# Mutations in a minibinder against the S-Ena endospore appendage

The site on the S-Ena type endospore appendage of Bacillales poses a mixed chemical problem. A binder must pair with exposed strand backbone and cover aliphatic and aromatic side chains, while accommodating basic residues in the strands and acidic ones in an adjoining loop. All structures and outcomes described here are model predictions, and none has been checked by experiment.

Target sequence: MKKKCKRKKNIECNRICHSKKRKRIKKCPRDSRTRKTLIKKLICIHRCVPINQKCDAATTQTYFYVASDSSEKNPSGTVTIINTSKSCTMQITITKSSSDHESVDVGPNSSFTAIVANLQSVKILCKGQSNNDFDCTGSMELDLHYILMF

Starting 63-residue minibinder: NEEEREEDLREVRRRLRKLMGGAPEPQSVELLYEARNPEGRRIAIYEVQVDNTTGIFPLKRRA

Predicted complex (target, then binder):
């Protein structure tokens, strides 16, 4: 039996551990520091989300959101959108926790990467040149970080 | 503990209903991270799948 990274089923990113090296290269540091201090913790979230919707210029679909309230922070990082549609343009709306949002168009066979602070949501509206019913396809990669102090 | 988990799930559903209206049953609710500070305050981060949407739910509990 080959040693693989154990992954939950149904993840949309089908990449298993790419590292074939099983050697531990780093030792965990001992936390023999003796005071009770605020702990800063970095939490990394990586997700691959498929995009599939109609190119109807009408339906905005949400692919990612953070359901935080006012006392909780949103993660930051990069959002990459890859549009593999033949003829549809993706209008990407990225919302930040301050209710700011930005929209960008990603044409067919094109991609876009944004660095975002305090990511709240990612929504996509697909539009064609003639209001066709072509499929709007692609993928979204999220590389996000939380820095928690508690 | 199981009591805290039940409280977390109630909060997840409350937020989900607020965000989505007649919120459908999530396909999955997964705990990604849980920690406590020395004062006992807890943070839990859940991943929730609903239809084609991936949601992150950071829950910060008051003492």
């Amino acid at each position: 039996m080959k040693k693989k990274c154990k992954r939950k089923k149904n993840i949309e990113c089908n990449r298993i551990c790419h590292s074939k090296k099983r050697k531990r290269i780093k030792k965990c540091p001992r936390d023999s520091r003796t005071r009770k201090t605020l702990i800063k913790k970095l939490i990394c979230i990586h997700r691959c989300v498929p995009i599939n919707q109609k190119c109807d210029a009408a339906t905005t679909q949400t692919y990612f959101y953070v359901a935080s309230d006012s006392s909780e922070k949103n993660p930051s990082g990069t959002v990459t959108i890859i549009n593999t549609s033949k003829s549809c343009t993706m209008q990407i709306t990225i919302t930040k926790s301050s209710s700011d949002h930005e929209s960008v168009d990603v044409g067919p066979n094109s991609s876009f990467t944004a660095i975002v602070a305090n990511l709240q949501s990612v929504k996509i509206l697909c539009k064609g040149q003639s209001n066709n019913d072509f499929d709007c396809t692609g993928s979204m990669e999220l590389d996000l970080h939380y820095i928690l102090m508690f | 503990n199981e009591e805290e988990r039940e409280e977390d799930l109630r909060e997840v559903r409350r937020r989900l209903r607020k965000l989505m209206g007649g919120a459908p049953e999530p396909q999955s609710v997964e705990l990604l991270y849980e920690a406590r500070n020395p004062e006992g305050r807890r943070i839990a981060i859940y991943e929730v799948q609903v239809d084609n949407t991936t949601g992150i739910f950071p829950l910060k509990r008051r003492a």

In the starting model, T54 and I56 in the binder's third strand form backbone hydrogen bonds with target Y63, Y65 and A67. The other strands lie against target I43, Y146, L148 and F150. Binder E47 pairs with target R47, and binder R15, on the helix, with target D69 and E72. Each variant is built on the baseline, the best design so far, and its mutations are kept only if it outperforms that design.

## A35->M

A35->M leaves predicted affinity essentially unchanged. In the first strand, alanine touches target F150, and methionine also reaches K41 and L148. Binder P58 meanwhile trades target Y146 for E72, and the longer side chain brings no net benefit.

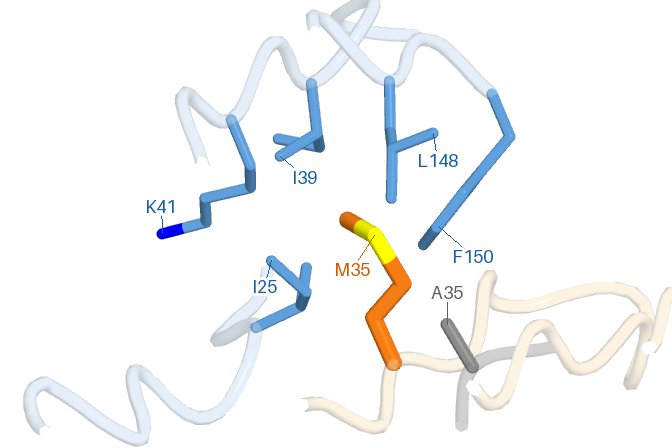
A35->M beside target K41, L148 and F150, with the old side chain gray, the new one orange and target residues blue. Dashes in these pictures mark polar contacts in a single prediction; the text counts only contacts that most of the models share.

## R62->K

R62->K performs on a par with the baseline in silico. Neither side chain, at the end of the third strand, makes a lasting contact with the target, and the positive charge is preserved.

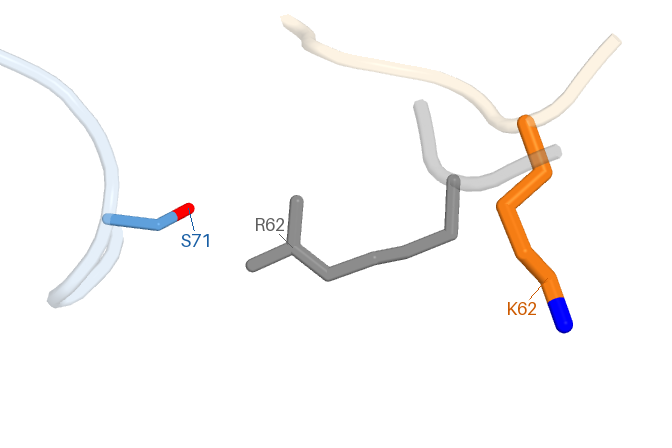
R62->K with target S71.

## Y33->F/T54->L

Predicted affinity rises with Y33->F/T54->L, which becomes the baseline. In the first strand, F33 keeps target I43 and exchanges L148 for K41. In the third, L54 retains threonine's backbone hydrogen bonds and its contact with target F64, while extending to R47 and V49. Leucine plausibly suits this pocket of nonpolar groups and arginine methylenes, although this variant cannot separate the two mutations.

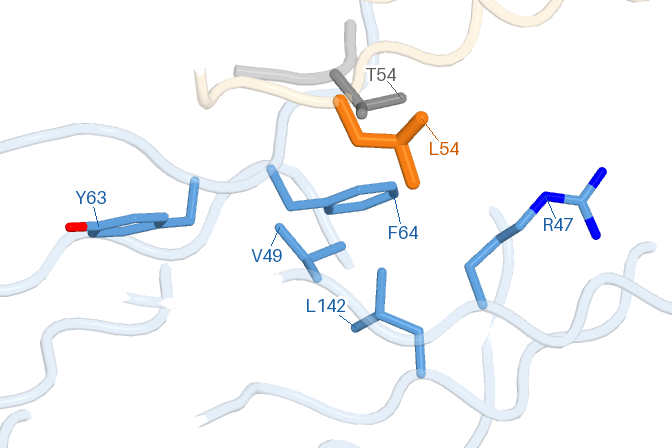
T54->L among target R47, V49, Y63, F64 and L142.

## P38->V

P38->V makes no appreciable difference to predicted affinity. The loop proline only grazes target I39, and valine finds no stable partner, so little is at stake at the interface.

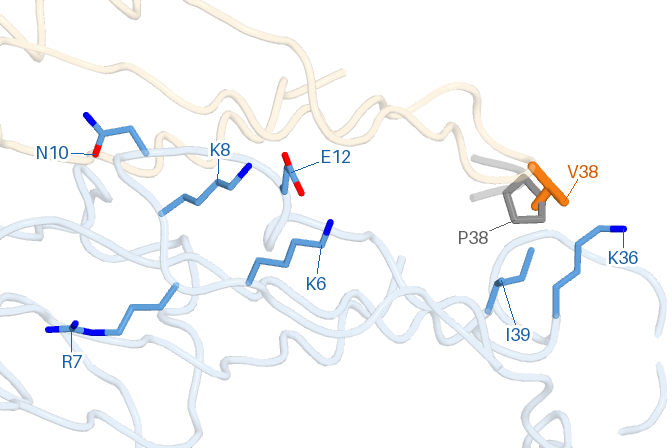
P38->V with target K36 and I39.

## F33->L/E47->P

F33->L/E47->P is expected to be a much weaker binder. L33 holds target I43 but loses K41, while proline in the second strand gives up the packing and salt bridge with target R47. The binder shifts, and its R15 loses contacts with target A67 and D69. Proline lacks a backbone NH and may also distort the strand, but either mutation could contribute.

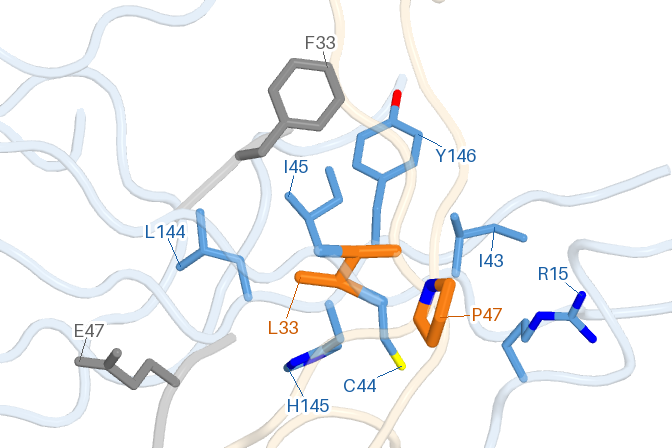
F33->L/E47->P near target I43, I45 and Y146, with the old binder laid onto the new pose.

## A35->Y/P38->Y

With A35->Y/P38->Y, predicted affinity holds level. Y35 contacts target L148 in place of F150, and Y38 makes no persistent contact. The pose moves: binder F33, I43 and N52 gain interactions, while binder R15 and K60 lose their polar links to target E72. These changes may offset one another.

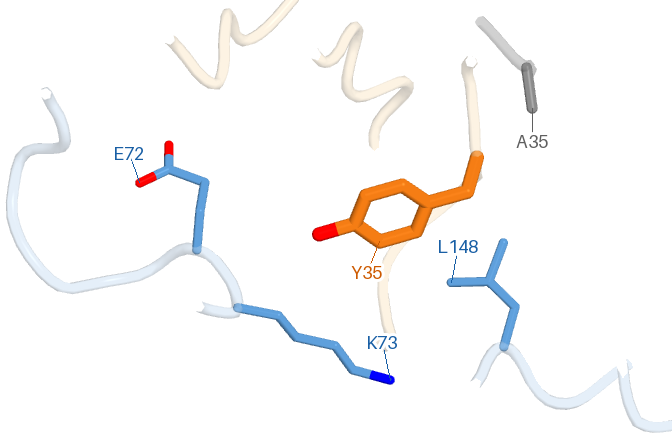
A35->Y with target E72, K73 and L148, with the old binder laid onto the new pose.

## R36->Y/E39->K

R36->Y/E39->K underperforms severely in silico. Before mutation, R36 in the first strand only brushes target I39 and F150, while E39 in the loop forms a salt bridge with target K36. Lysine would replace that attraction with repulsion. However, the variant cannot be placed reliably on the target, so its contacts and the share of each mutation are unknown.

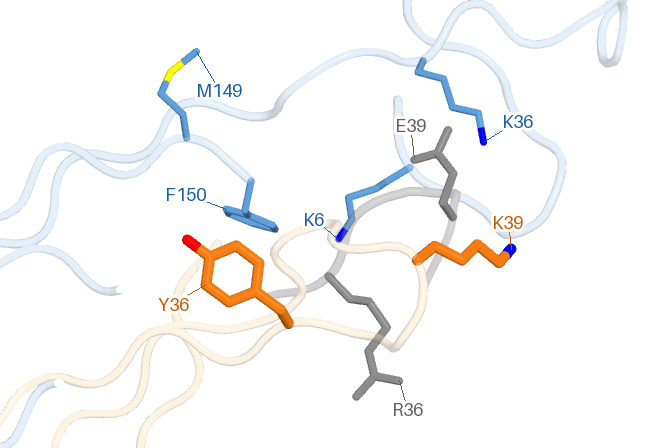
R36->Y/E39->K near target K36 and F150, with the variant laid onto the earlier design's pose.

## E47->K

Predicted affinity falls with E47->K. Glutamate lies against target R47 and forms a salt bridge, whereas lysine brings a positive charge close to the arginine. Together with the proline-containing variant, this suggests that the position needs a complementary negative charge.

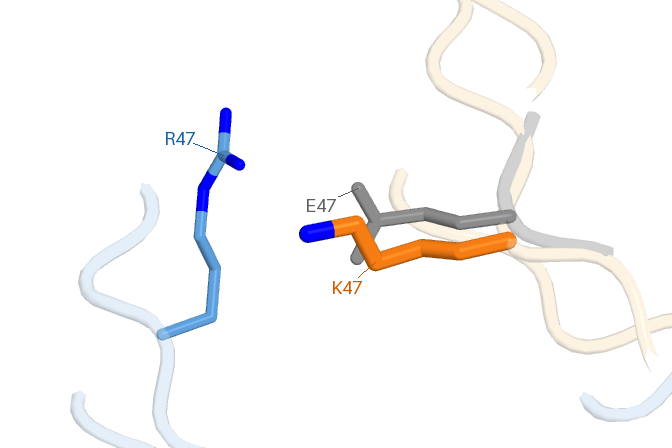
E47->K opposite target R47.

## F57->M

F57->M underperforms the baseline in silico. The third-strand phenylalanine rests on target Y65 and A67, but methionine holds neither. The pose shifts, separating binder T53 from target Y65 and breaking the salt bridge between binder R15 and target E72. A flexible chain appears to be a poor substitute for the ring in this setting.

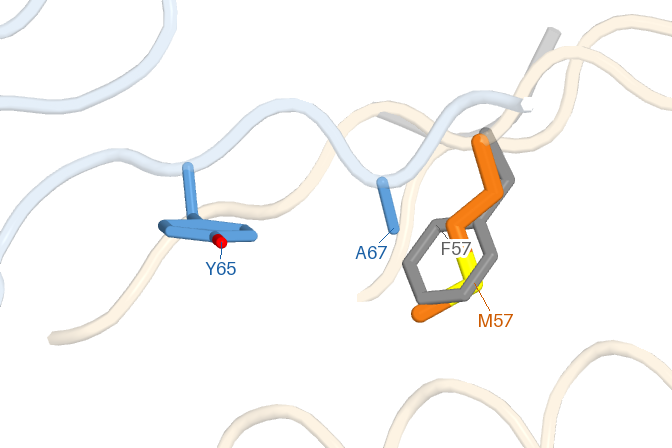
F57->M beside target Y65 and A67.

## G55->F

G55->F is expected to be a stronger binder and joins F33 and L54 in the baseline. Glycine scarcely reaches target Y65, whereas phenylalanine packs against it, probably burying exposed aromatic surface. Phenylalanine also generally favors strand geometry more than glycine does. Binder E30 gains a salt bridge with target R47, and binder I56 reaches target V66. Binder R15 and L19 stop packing against target A67, and binder T53 leaves target Y65.

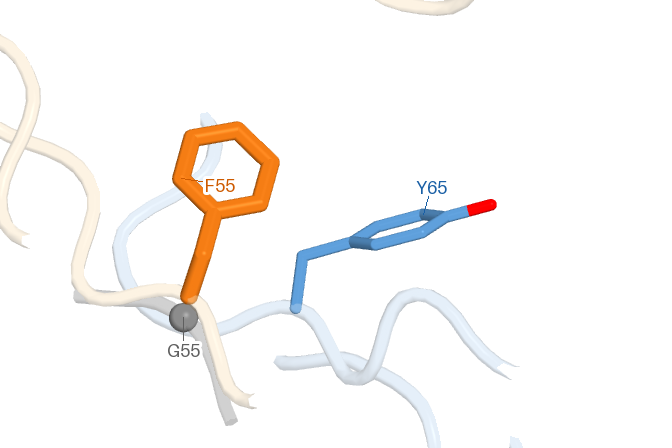
G55->F beside target Y65.

## A35->E/P38->R

A35->E/P38->R matches the new baseline in silico. E35 keeps alanine's contact with target F150 and adds a salt bridge to target K41. Like the proline before it, R38 merely skims the target, here from K36 to L38 and at F150. Binder I56 gains target I45, but binder E30 loses its bridge to target R47.

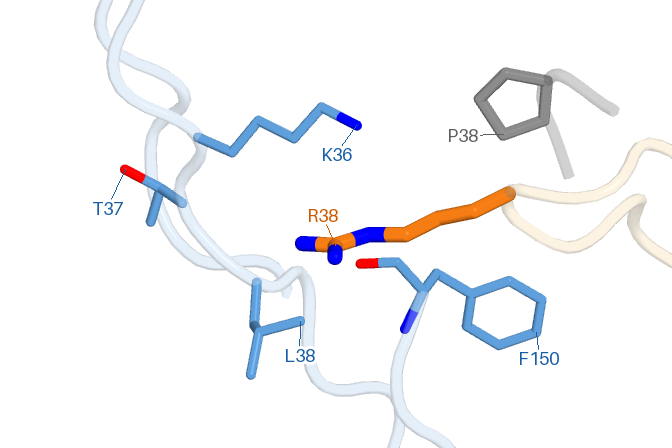
P38->R near target K36, T37, L38 and F150, with the old binder laid onto the new pose.

## I56->L

Predicted affinity is steady with I56->L. Leucine preserves the backbone hydrogen bonds to target Y65 and A67 and the packing against F64 and V66, while exchanging Y146 for I45. This hydrophobic patch seems to accept either isomer.

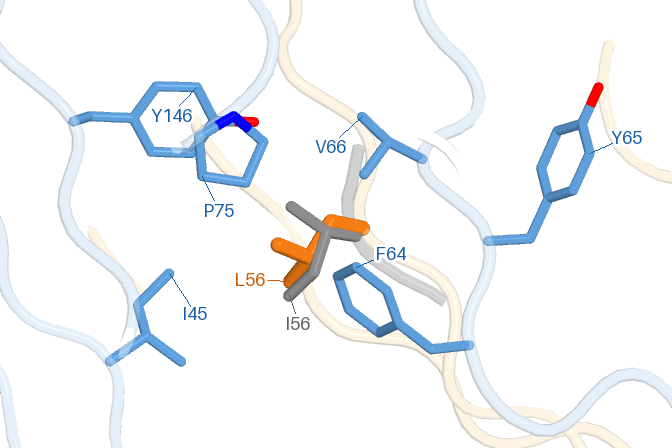
I56->L among target I45, F64, V66 and Y146.

## A35->E

Alone, A35->E is expected to bind about as well as the baseline. Glutamate again keeps target F150 and pairs with target K41, and the bridge between binder E30 and target R47 again disappears. That exchange, or the cost of desolvating the charges, may explain why the new ion pair adds nothing.

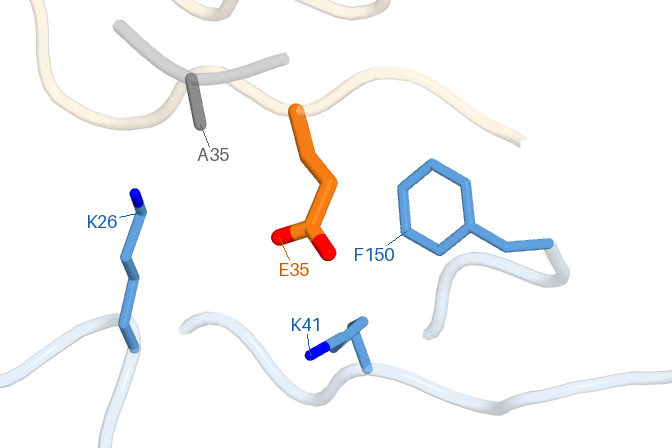
A35->E with target K41 and F150.

## L32->Y/K60->Q

L32->Y/K60->Q neither raises nor lowers predicted affinity. In the first strand, Y32 keeps leucine's contact with target I45 and adds a hydrogen bond to the backbone of target C44. In the third, Q60 preserves the packing and backbone hydrogen bond with target E72, neither of which requires a positive charge. Binder R15 and I45 gain packing, but binder F33 loses target L148 and F150, and binder E30 loses its salt bridge.

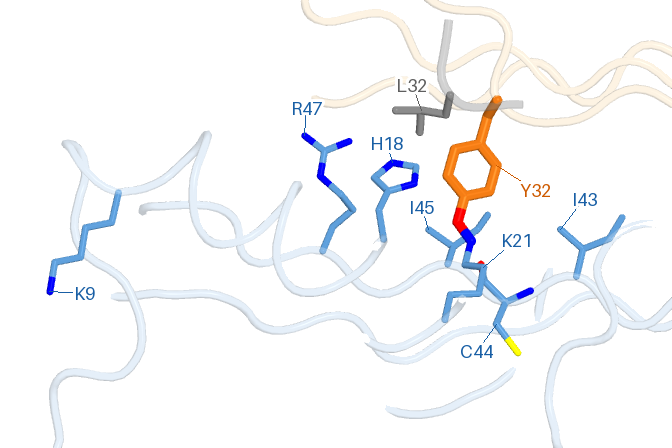
L32->Y beside target I43, C44, I45 and R47.

## F57->V

F57->V is comparable to the baseline in silico. In this background F57 touches only target A67, which valine also does. Binder L19 regains target A67, while binder E30 loses its bridge. With F55 covering target Y65, a ring at position 57 may be dispensable. Valine may also suit the strand better than methionine did, and the different backgrounds leave both explanations open.

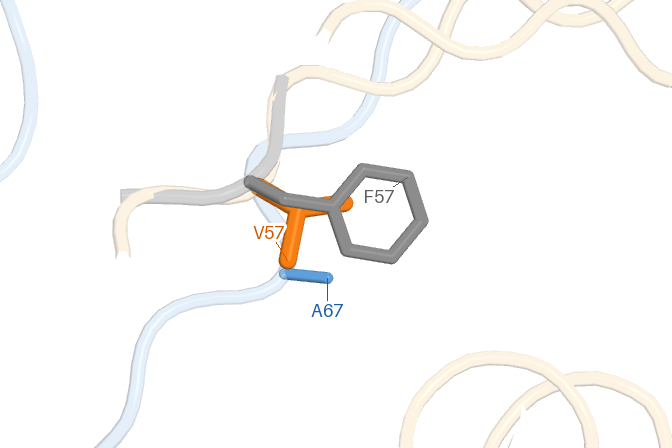
F57->V beside target A67.

## F33->Y

Restoring tyrosine with F33->Y has no discernible effect on predicted affinity. Both rings contact target K41, I43, L148 and F150, so the hydroxyl appears immaterial. This points to T54->L as the likely source of the earlier paired gain, although F55 is now present too.

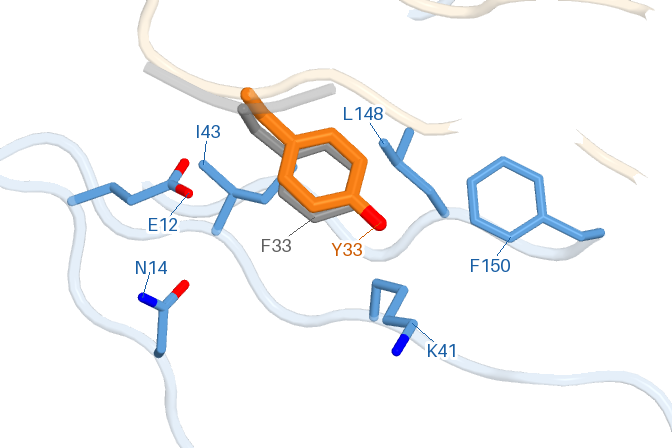
F33->Y among target K41, I43, L148 and F150.

## Y33->F/T54->L/G55->F

The best design overall carries Y33->F/T54->L/G55->F. It outperforms the starting design in silico, and its interface is modelled with confidence.

Final sequence: NEEEREEDLREVRRRLRKLMGGAPEPQSVELLFEARNPEGRRIAIYEVQVDNTLFIFPLKRRA

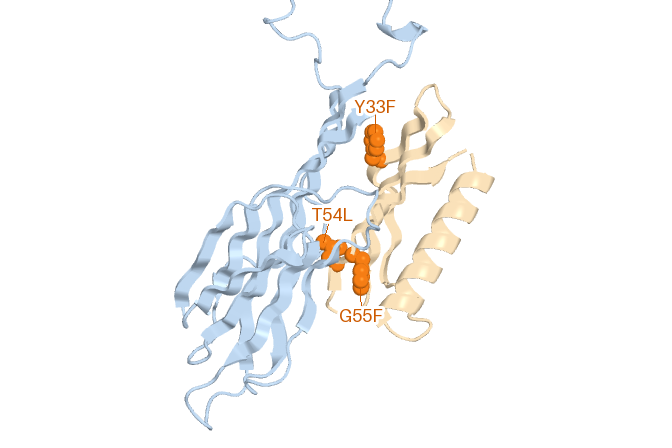
The final complex, with the target pale blue, the binder pale orange and the mutated side chains as orange spheres.

The predictions favor a binder strand that pairs with the backbone of target Y63 to A67 and carries hydrophobic side chains on both faces. Binder position 54 suits leucine against target R47, V49 and F64, and position 55 suits phenylalanine against target Y65. Position 56 accepts isoleucine or leucine, position 57 tolerates valine when F55 is present, and position 33 takes phenylalanine or tyrosine.

Around this core, the models favor an acidic residue at binder position 47, facing target R47. The final design also retains binder R15 against target D69 and E72. Mutations at binder positions 35, 38 and 62 offer no predicted gain, and the E30 salt bridge is lost in several variants without net penalty. The changes to avoid are lysine at position 47, methionine at 57 (tested only without F55), and the combinations F33->L/E47->P and R36->Y/E39->K.